# Side-chain changes in a minibinder against a DOMON-like protein

The target is a DOMON-like domain-containing protein from Sphingomonadaceae.

Target sequence: MAQVLSKSALVPHPASAAAPVRLGTKLSLVGTDVLKAEFVAIGDIGRVLIPAPAIPERRDELWRHTCFELFFREGASGAYHEFNFAPSRHWAAYRFDSYREGMAPSAVTGVDIYLETDPTRFALTAWLDVRPFRGIYGKHVSLTAVIEETDGTKSYWALAHPPGKPDFHDPACFVLELPAAGTA

Starting binder sequence: EELSEEEKKEIPKERHEFIVDLHYIKFLIKRNLRSKDPKKRERAKKIKKKYIKIKQELGKLEKNLTPENKKKLYKMWRDPKMQKLLKKMIKALQ

Backbone model:
């Protein structure tokens, strides 16, 4: 059974023109060890450039186009993980030792991605096995999106933004603390 | 037969839950096929056959979305027997 861990809206960074959509997120735990991350855009989806679905596989630089991301910290050490989920069904997973330092590909074996698209609603759901990370309870999380429009305009969306230009890796972005085990 | 307004509102939820169960079954199959326990591997092989049949049936309907095939998809997503089968498959893989 799925346990809802969070529901949150994403806000656009003030330094960029926001796409004509509202973005919502939902994190759930399915069984004991599968994280389901849902990203939903409501609005004028025809203005959003959505990469065509392809064969699922690991790819780098997905942020160049419309892309949804999940980050979480391992603890107080500053180490964290980044996951990128693209509408093409391509994905990436990285571990960092600290703020943008020591990047290495994650040993995650795969991410399943499911899409729903219509003129007013786009939804991306990603499934991730969290056993390699000793679960997800109590972790501090960030959720983000890069939205590319058909005219090439990009906007950057997150739970929280640091001052200055968009920076999804900034510690100030990790504002979502997931429930401790047994409280959800 | 036309769907009621209430049925139209419930279909996205039922479809989503059906898809969640299928993806969880897929994860559990993959995990159990790599298990050191031969009982788990054998059970996963049996359940994989059922999973593939379900995926093939979905694929046939989704490939050609006539009004008749849309009705069959809605019926499949909402069918209590199918929902029970998916839950039974999950339980057997846990």
């Amino acid at each position: 059974m799925a346990q809802v861990l969070s529901k949150s809206a994403l806000v656009p960074h003030p330094a960029s023109a926001a796409a004509p959509v509202r973005l919502g997120t939902k994190l759930s735990l399915v069984g004991t060890d599968v994280l389901k991350a849902e990203f939903v855009a409501i609005g004028d989806i025809g203005r959003v450039l959505i990469p065509a679905p392809a064969i699922p596989e690991r790819r780098d630089e997905l942020w160049r186009h419309t892309c949804f991301e999940l980050f979480f910290r391992e603890g107080a050490s500053g180490a964290y993980h980044e996951f990128n989920f693209a509408p093409s069904r391509h994905w990436a997973a990285y571990r960092f030792d600290s703020y943008r330092e020591g990047m290495a590909p994650s040993a995650v074996t795969g991410v399943d991605i499911y899409l729903e698209t219509d003129p007013t609603r786009f939804a991306l759901t990603a499934w991730l096995d969290v056993r390699p990370f000793r679960g997800i309870y109590g972790k501090h999380v960030s959720l983000t999106a890069v939205i590319e429009e058909t005219d090439g305009t990009k906007s950057y969306w997150a739970l929280a933004h640091p001052p200055g230009k968009p920076d999804f890796h900034d510690p100030a972005c990790f504002v979502l603390e997931l429930p401790a085990a047994g409280t959800a | 037969e036309e769907l009621s307004e209430e049925e139209k509102k419930e279909i996205p939820k039922e479809r989503h839950e059906f898809i969640v169960d299928l993806h969880y079954i897929k994860f559990l199959i993959k995990r159990n096929l790599r298990s050191k326990d031969p009982k788990k591997r054998e059970r996963a092989k049996k359940i994989k056959k059922k999973y593939i049949k379900i995926k093939q049936e979905l694929g046939k309907l989704e490939k050609n979305l006539t009004p008749e095939n849309k009705k069959k998809l809605y019926k499949m997503w909402r069918d209590p027997k199918m929902q029970k089968l998916l839950k039974k498959m999950i339980k057997a893989l846990q």

All structures and binding effects described here are predicted by computation, and none is measured at the bench.

## Step 1: H23→F

H23, in the binder's first helix, rests against target W127 and becomes phenylalanine. The change is computed to be strongly unfavorable, so the starting design remains the parent sequence. The variant has no reliable bound pose, which leaves the cause uncertain, though the site may depend on histidine's shape or polarity.

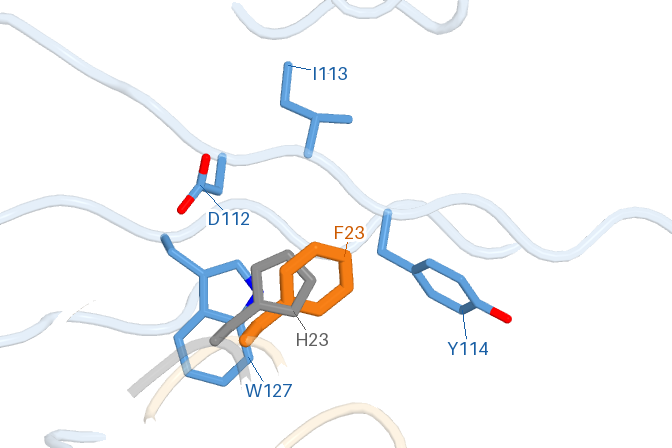
H23→F near target D112, Y114 and W127, with the old side chain gray, the new one orange and target residues blue. Throughout, dashed lines are the polar contacts of just the one model drawn; the description keeps to bonds found in a majority of the models.

## Step 2: I19→M

Methionine replaces binder I19, which lies against target Y114. This is computed to be strongly favorable, and the variant becomes the parent sequence. M19 still touches Y114, now joined by binder V20. Binder H16 meets target E116, while binder R15 moves its salt bridge from E116 to target D118. An unbranched, flexible side chain may let the helix settle better against the target's strands.

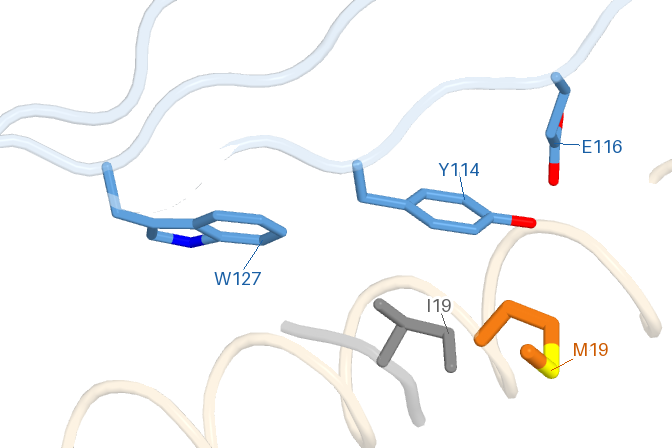
I19→M with target Y114, E116 and W127.

## Step 3: Y24→E and K50→E

Binder Y24 contacts target V30, V34 and W127, whereas K50, in the binder's second helix, has no lasting target contact. Changing both to glutamate is computed to be favorable, and both are carried forward. E24 keeps V30 and W127, hydrogen-bonds to the latter and forms a salt bridge with target K36. Binder L28 and Q94 also reach V30. E50 stays off the interface, so E24 is the likelier contributor, but this step does not separate them.

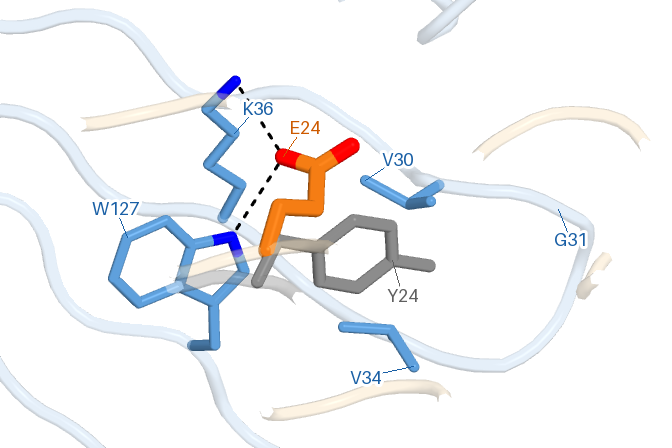
Y24→E among target V30, V34, K36 and W127.

## Step 4: E24→R

Arginine reverses the charge of binder E24, the partner of target V30, K36 and W127. The reversal is computed to be highly unfavorable and is dropped. No dependable pose emerges. A plausible cause is that attraction to K36 turns into repulsion.

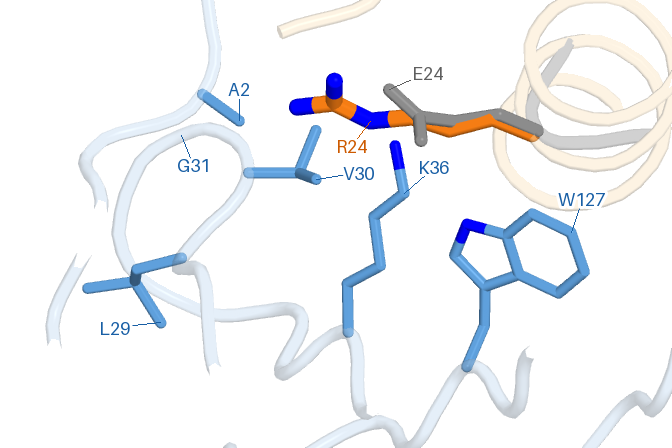
E24→R, laid onto the parent sequence's pose, with target V30, K36 and W127.

## Step 5: R31→Y

Binder R31 forms a salt bridge with target D33 and touches target V34 and R131. Tyrosine here is computed to be neutral, so R31 stays. Y31 hydrogen-bonds to D33, keeps the other neighbors and adds target D129, perhaps making up for the lost charge pair.

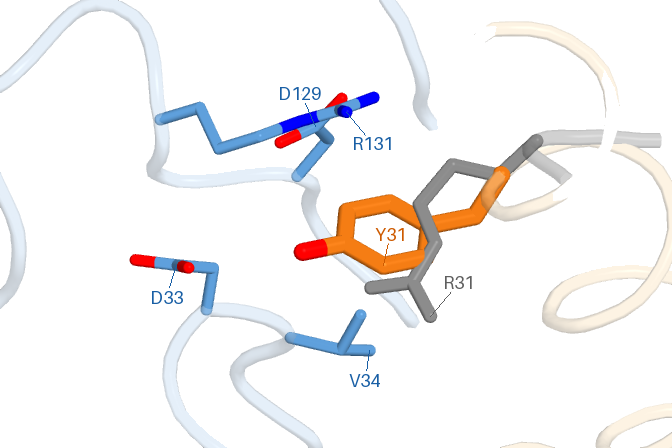
R31→Y beside target D33, V34, D129 and R131.

## Step 6: P12→E

P12, in the binder's first helix, makes no sustained target contact. Its change to glutamate is computed to be favorable and enters the parent sequence. E12 sits near the like charges of target E116 and D118, binder R15 loses its bridge to D118, and binder K87 reaches target M1. These contacts do not readily explain the gain. Removing proline, which lacks a backbone amide hydrogen, may steady the helix.

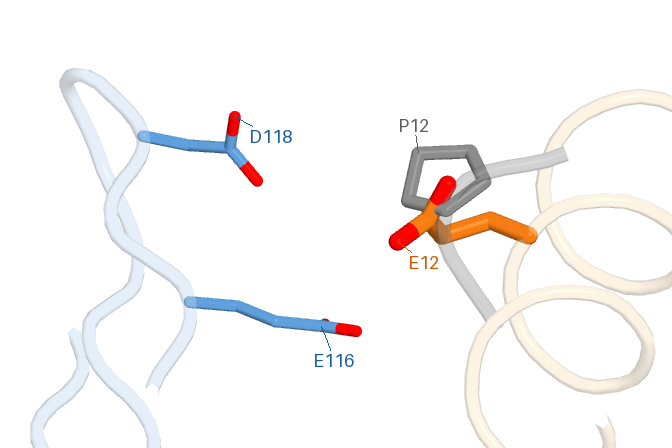
P12→E near target E116 and D118.

## Step 7: F27→N

Binder F27 covers target V34, G110, V111, D112 and W127. Asparagine in its place is computed to be very unfavorable, and F27 is retained. The variant cannot be placed on the target with confidence. A small polar amide probably cannot fill the patch that the ring buries.

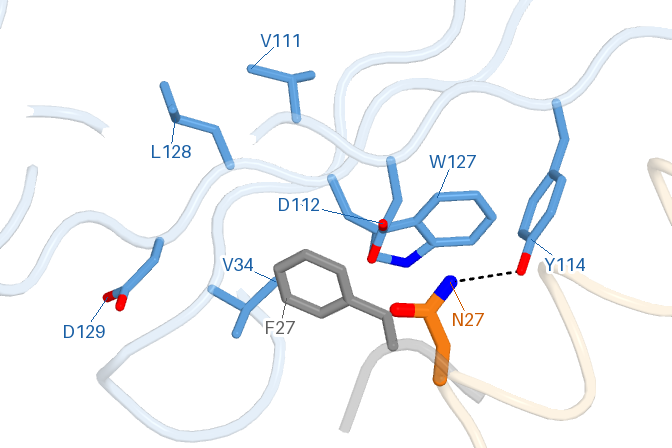
F27→N with target V34, V111, D112 and W127.

## Step 8: H23→I

Isoleucine replaces binder H23, which now touches both target Y114 and W127. The result is computed to be unfavorable and is set aside. I23 reaches the same two rings, so the contacts offer no clear explanation. Histidine's compact, flat, polar ring may simply fit them better.

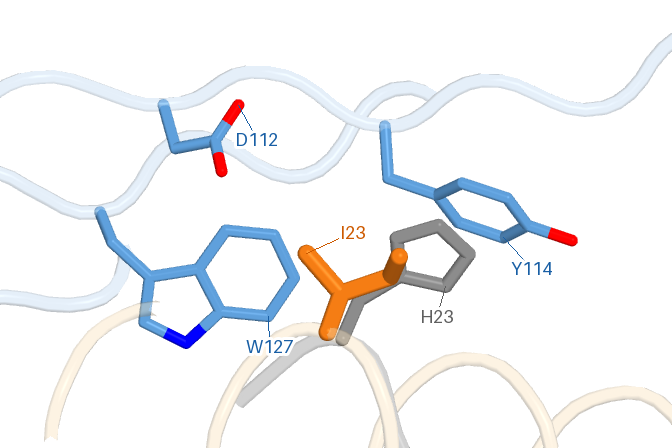
H23→I beside target D112, Y114 and W127.

## Step 9: R34→V

Binder R34 only grazes target T109. With valine there, the effect is computed to be neutral, and the parent sequence stands. V34 has no persistent target contact, suggesting that the arginine contributes little.

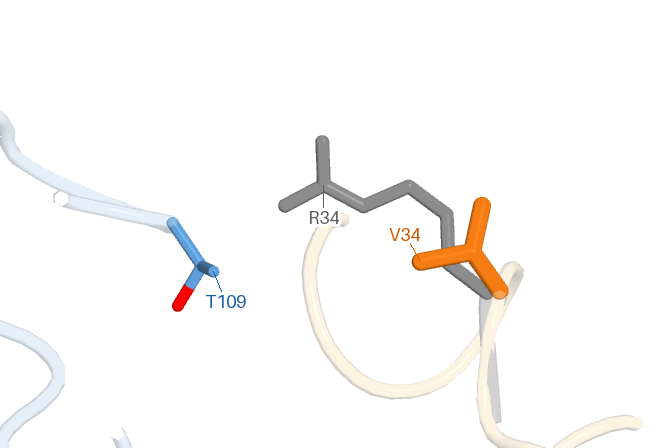
R34→V near target T109.

## Step 10: Q94→M

The binder's C-terminal Q94, lying against target V30 and G31, becomes methionine. This change is computed to be neutral and is not kept. M94 touches the same residues, so the contact seems not to need glutamine's amide.

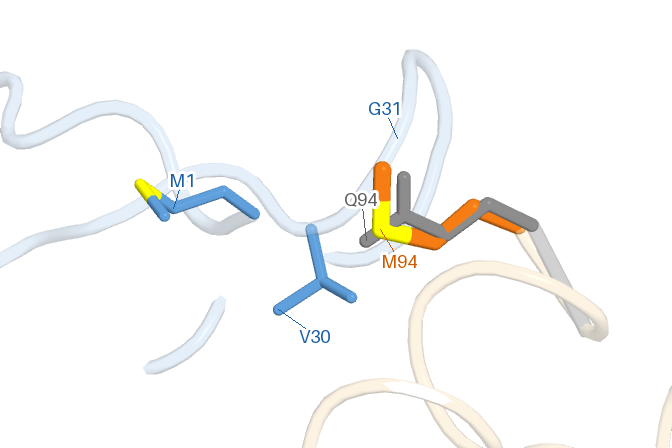
Q94→M with target M1, V30 and G31.

## Step 11: R34→P

Proline replaces binder R34 and its glancing contact with target T109. The substitution is computed to be neutral, leaving the parent sequence as it is. P34 does not engage the target. Proline often disrupts helices, but this position lies beyond the main contact stretch, where a distortion may matter little.

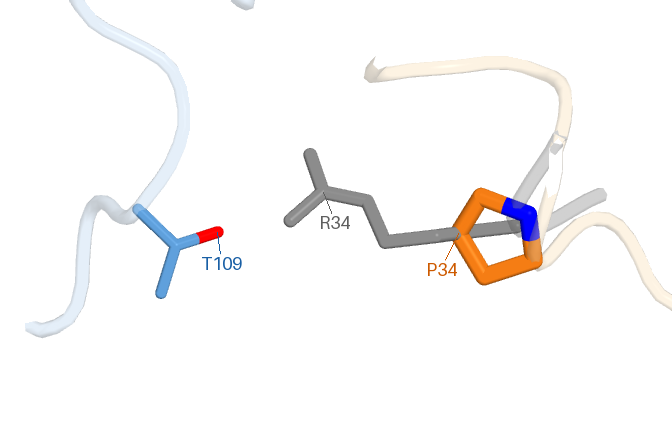
R34→P near target T109.

## Step 12: R15→S

In the current parent sequence, binder R15 pairs with target E116 but also lies near positively charged target R121. Shortening it to serine is computed to be neutral, and R15 remains. S15 holds no contact with the target, so the lost attraction and the relieved repulsion may cancel.

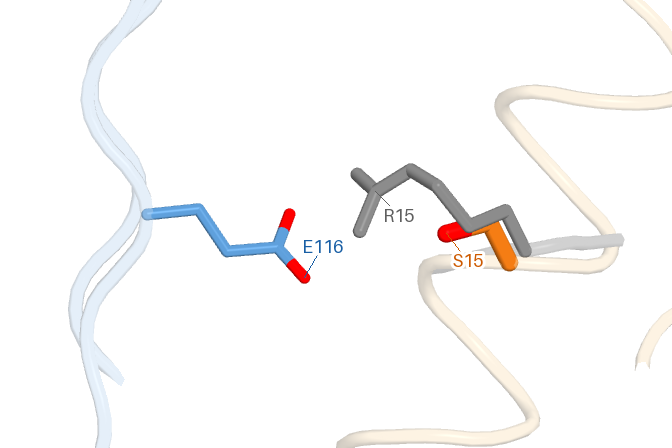
R15→S beside target E116.

## Step 13: H16→K

Binder H16, which hydrogen-bonds to target E116, becomes lysine. The change is computed to be unfavorable and is discarded. K16 touches E116 without that bond and forms a salt bridge with target D118, but it also approaches target R121. Repulsion and the missing hydrogen bond probably outweigh the new pair.

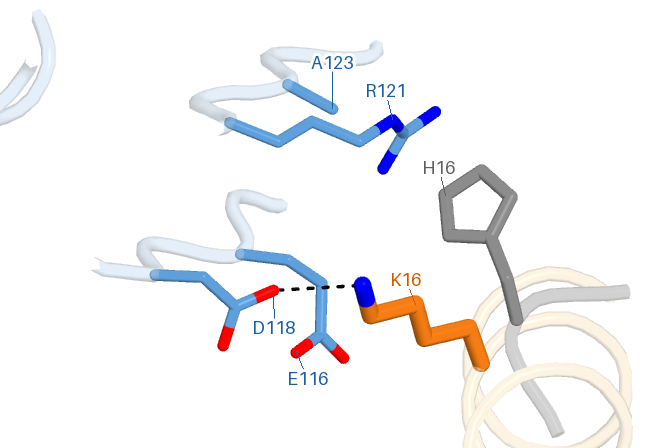
H16→K among target E116, D118 and R121.

## Step 14: H16→K and H23→Q

Lysine again replaces binder H16, the partner of target E116, while glutamine replaces binder H23 against target Y114 and W127. Together they are computed to be unfavorable, and neither is kept. K16 again pairs with target D118 near target R121. Q23 retains both aromatic neighbors, but binder K26 loses its salt bridge to target D112. H16→K alone fares similarly, so glutamine offers no evident rescue and its own effect is unclear.

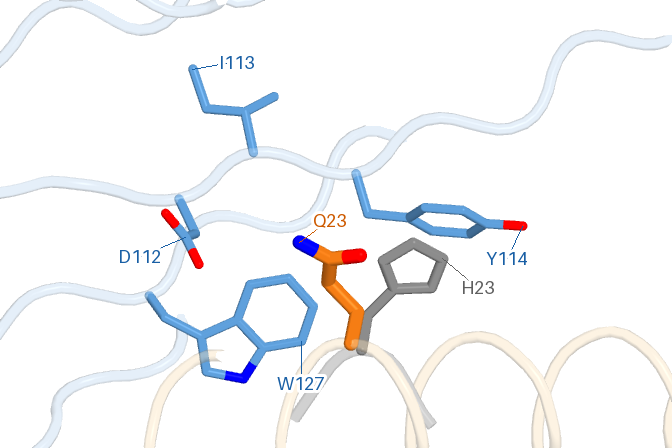
H23→Q with target D112, Y114 and W127.

## Step 15: H16→K and H23→E

The same binder histidines, H16 at target E116 and H23 at target Y114 and W127, become lysine and glutamate. This pair is computed to be unfavorable too, and the parent sequence holds. K16 lies near target R121 with no compensating salt bridge, while E23 keeps both rings. Binder K30 takes over target D112 from binder K26. The lysine at position 16 could account for the decline by itself.

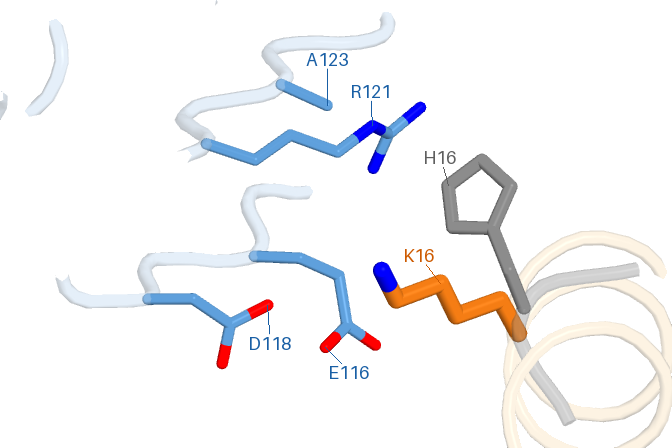
H16→K near target E116, D118 and R121.

## Step 16: H16→K and E24→Y

Binder H16 bonds to target E116, and binder E24 engages target V30, K36 and W127. Changing them to lysine and tyrosine is computed to be strongly unfavorable, so both changes are dropped. K16 again sits near target R121. Y24 touches target V30, V34 and W127 but lacks glutamate's salt bridge and hydrogen bond. The decline exceeds that of H16→K alone, suggesting that losing these polar links adds a cost.

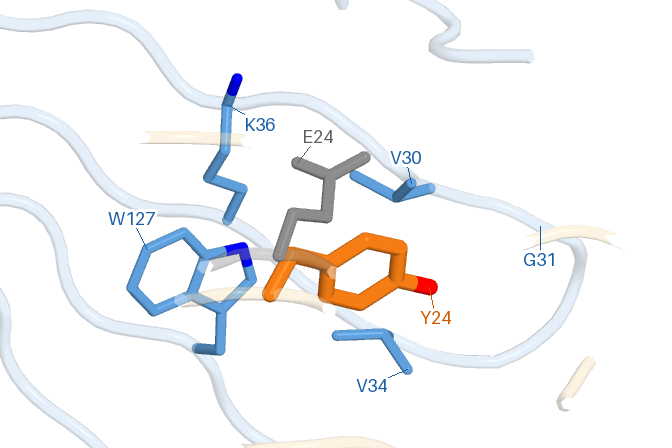
E24→Y among target V30, V34, K36 and W127.

## Step 17: E24→Y and N32→Q

Tyrosine replaces binder E24 at target V30, K36 and W127, and glutamine replaces binder N32, which has no regular target partner. The combination is computed to be unfavorable and is not adopted. Y24 again makes no link to K36, and Q32 stays clear of the target. The lost polar contacts are the likelier cause, although N32→Q is not tested alone.

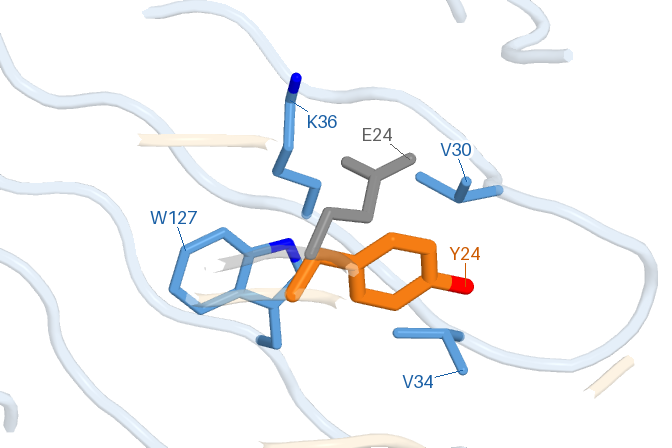
E24→Y beside target V30, V34, K36 and W127.

## Step 18: E24→D and F27→A

Two binder side chains shrink: E24, which bonds to target K36 and W127, and F27, which spans target V34, G110 to D112, and W127. The outcome is computed to be highly unfavorable, and the parent sequence is unchanged. D24 preserves the salt bridge and hydrogen bond, whereas A27 reaches only V34 and W127. Binder V20 also loses target Y114 and W127. Removing the ring plausibly dominates, in line with step 7, but the shorter acid may share the cost.

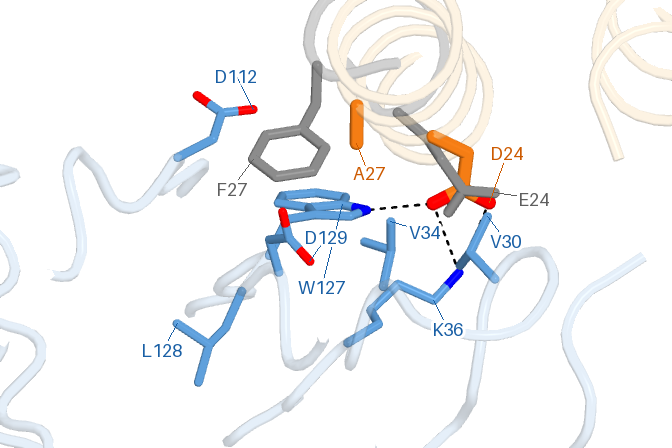
E24→D and F27→A with target V30, V34, K36, D112 and W127.

## The resulting design and what the predictions favor

The best design is the parent sequence from step 6, carrying P12→E, I19→M, Y24→E and K50→E. Relative to the start it is computed to be strongly favorable, with a confidently predicted interface.

Final binder sequence: EELSEEEKKEIEKERHEFMVDLHEIKFLIKRNLRSKDPKKRERAKKIKKEYIKIKQELGKLEKNLTPENKKKLYKMWRDPKMQKLLKKMIKALQ

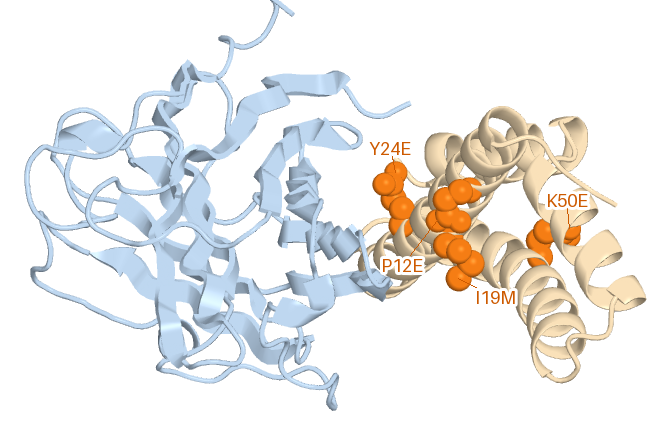
The final complex, with the target pale blue, the binder pale orange and side chains that differ from the start as orange spheres.

The predictions favor a helix laid across the target's strands, covering target V34, Y114 and W127. On the binder, they prefer flexible methionine over isoleucine at 19, histidine over phenylalanine or isoleucine at 23, and a large hydrophobic ring at 27. Around this core, they favor glutamate at binder position 24, paired with target K36 and W127, and histidine at 16, hydrogen-bonded to target E116. Glutamate is preferred to proline at binder position 12, possibly for the sake of the helix.

Binder positions 15, 31, 34 and 94 tolerate the changes tried, and the effect at 50 is never isolated. For predicted binding, the main things to avoid are a positive charge at binder position 16 or 24, facing target R121 or K36, a purely hydrophobic replacement for binder H23, and a small side chain in place of binder F27.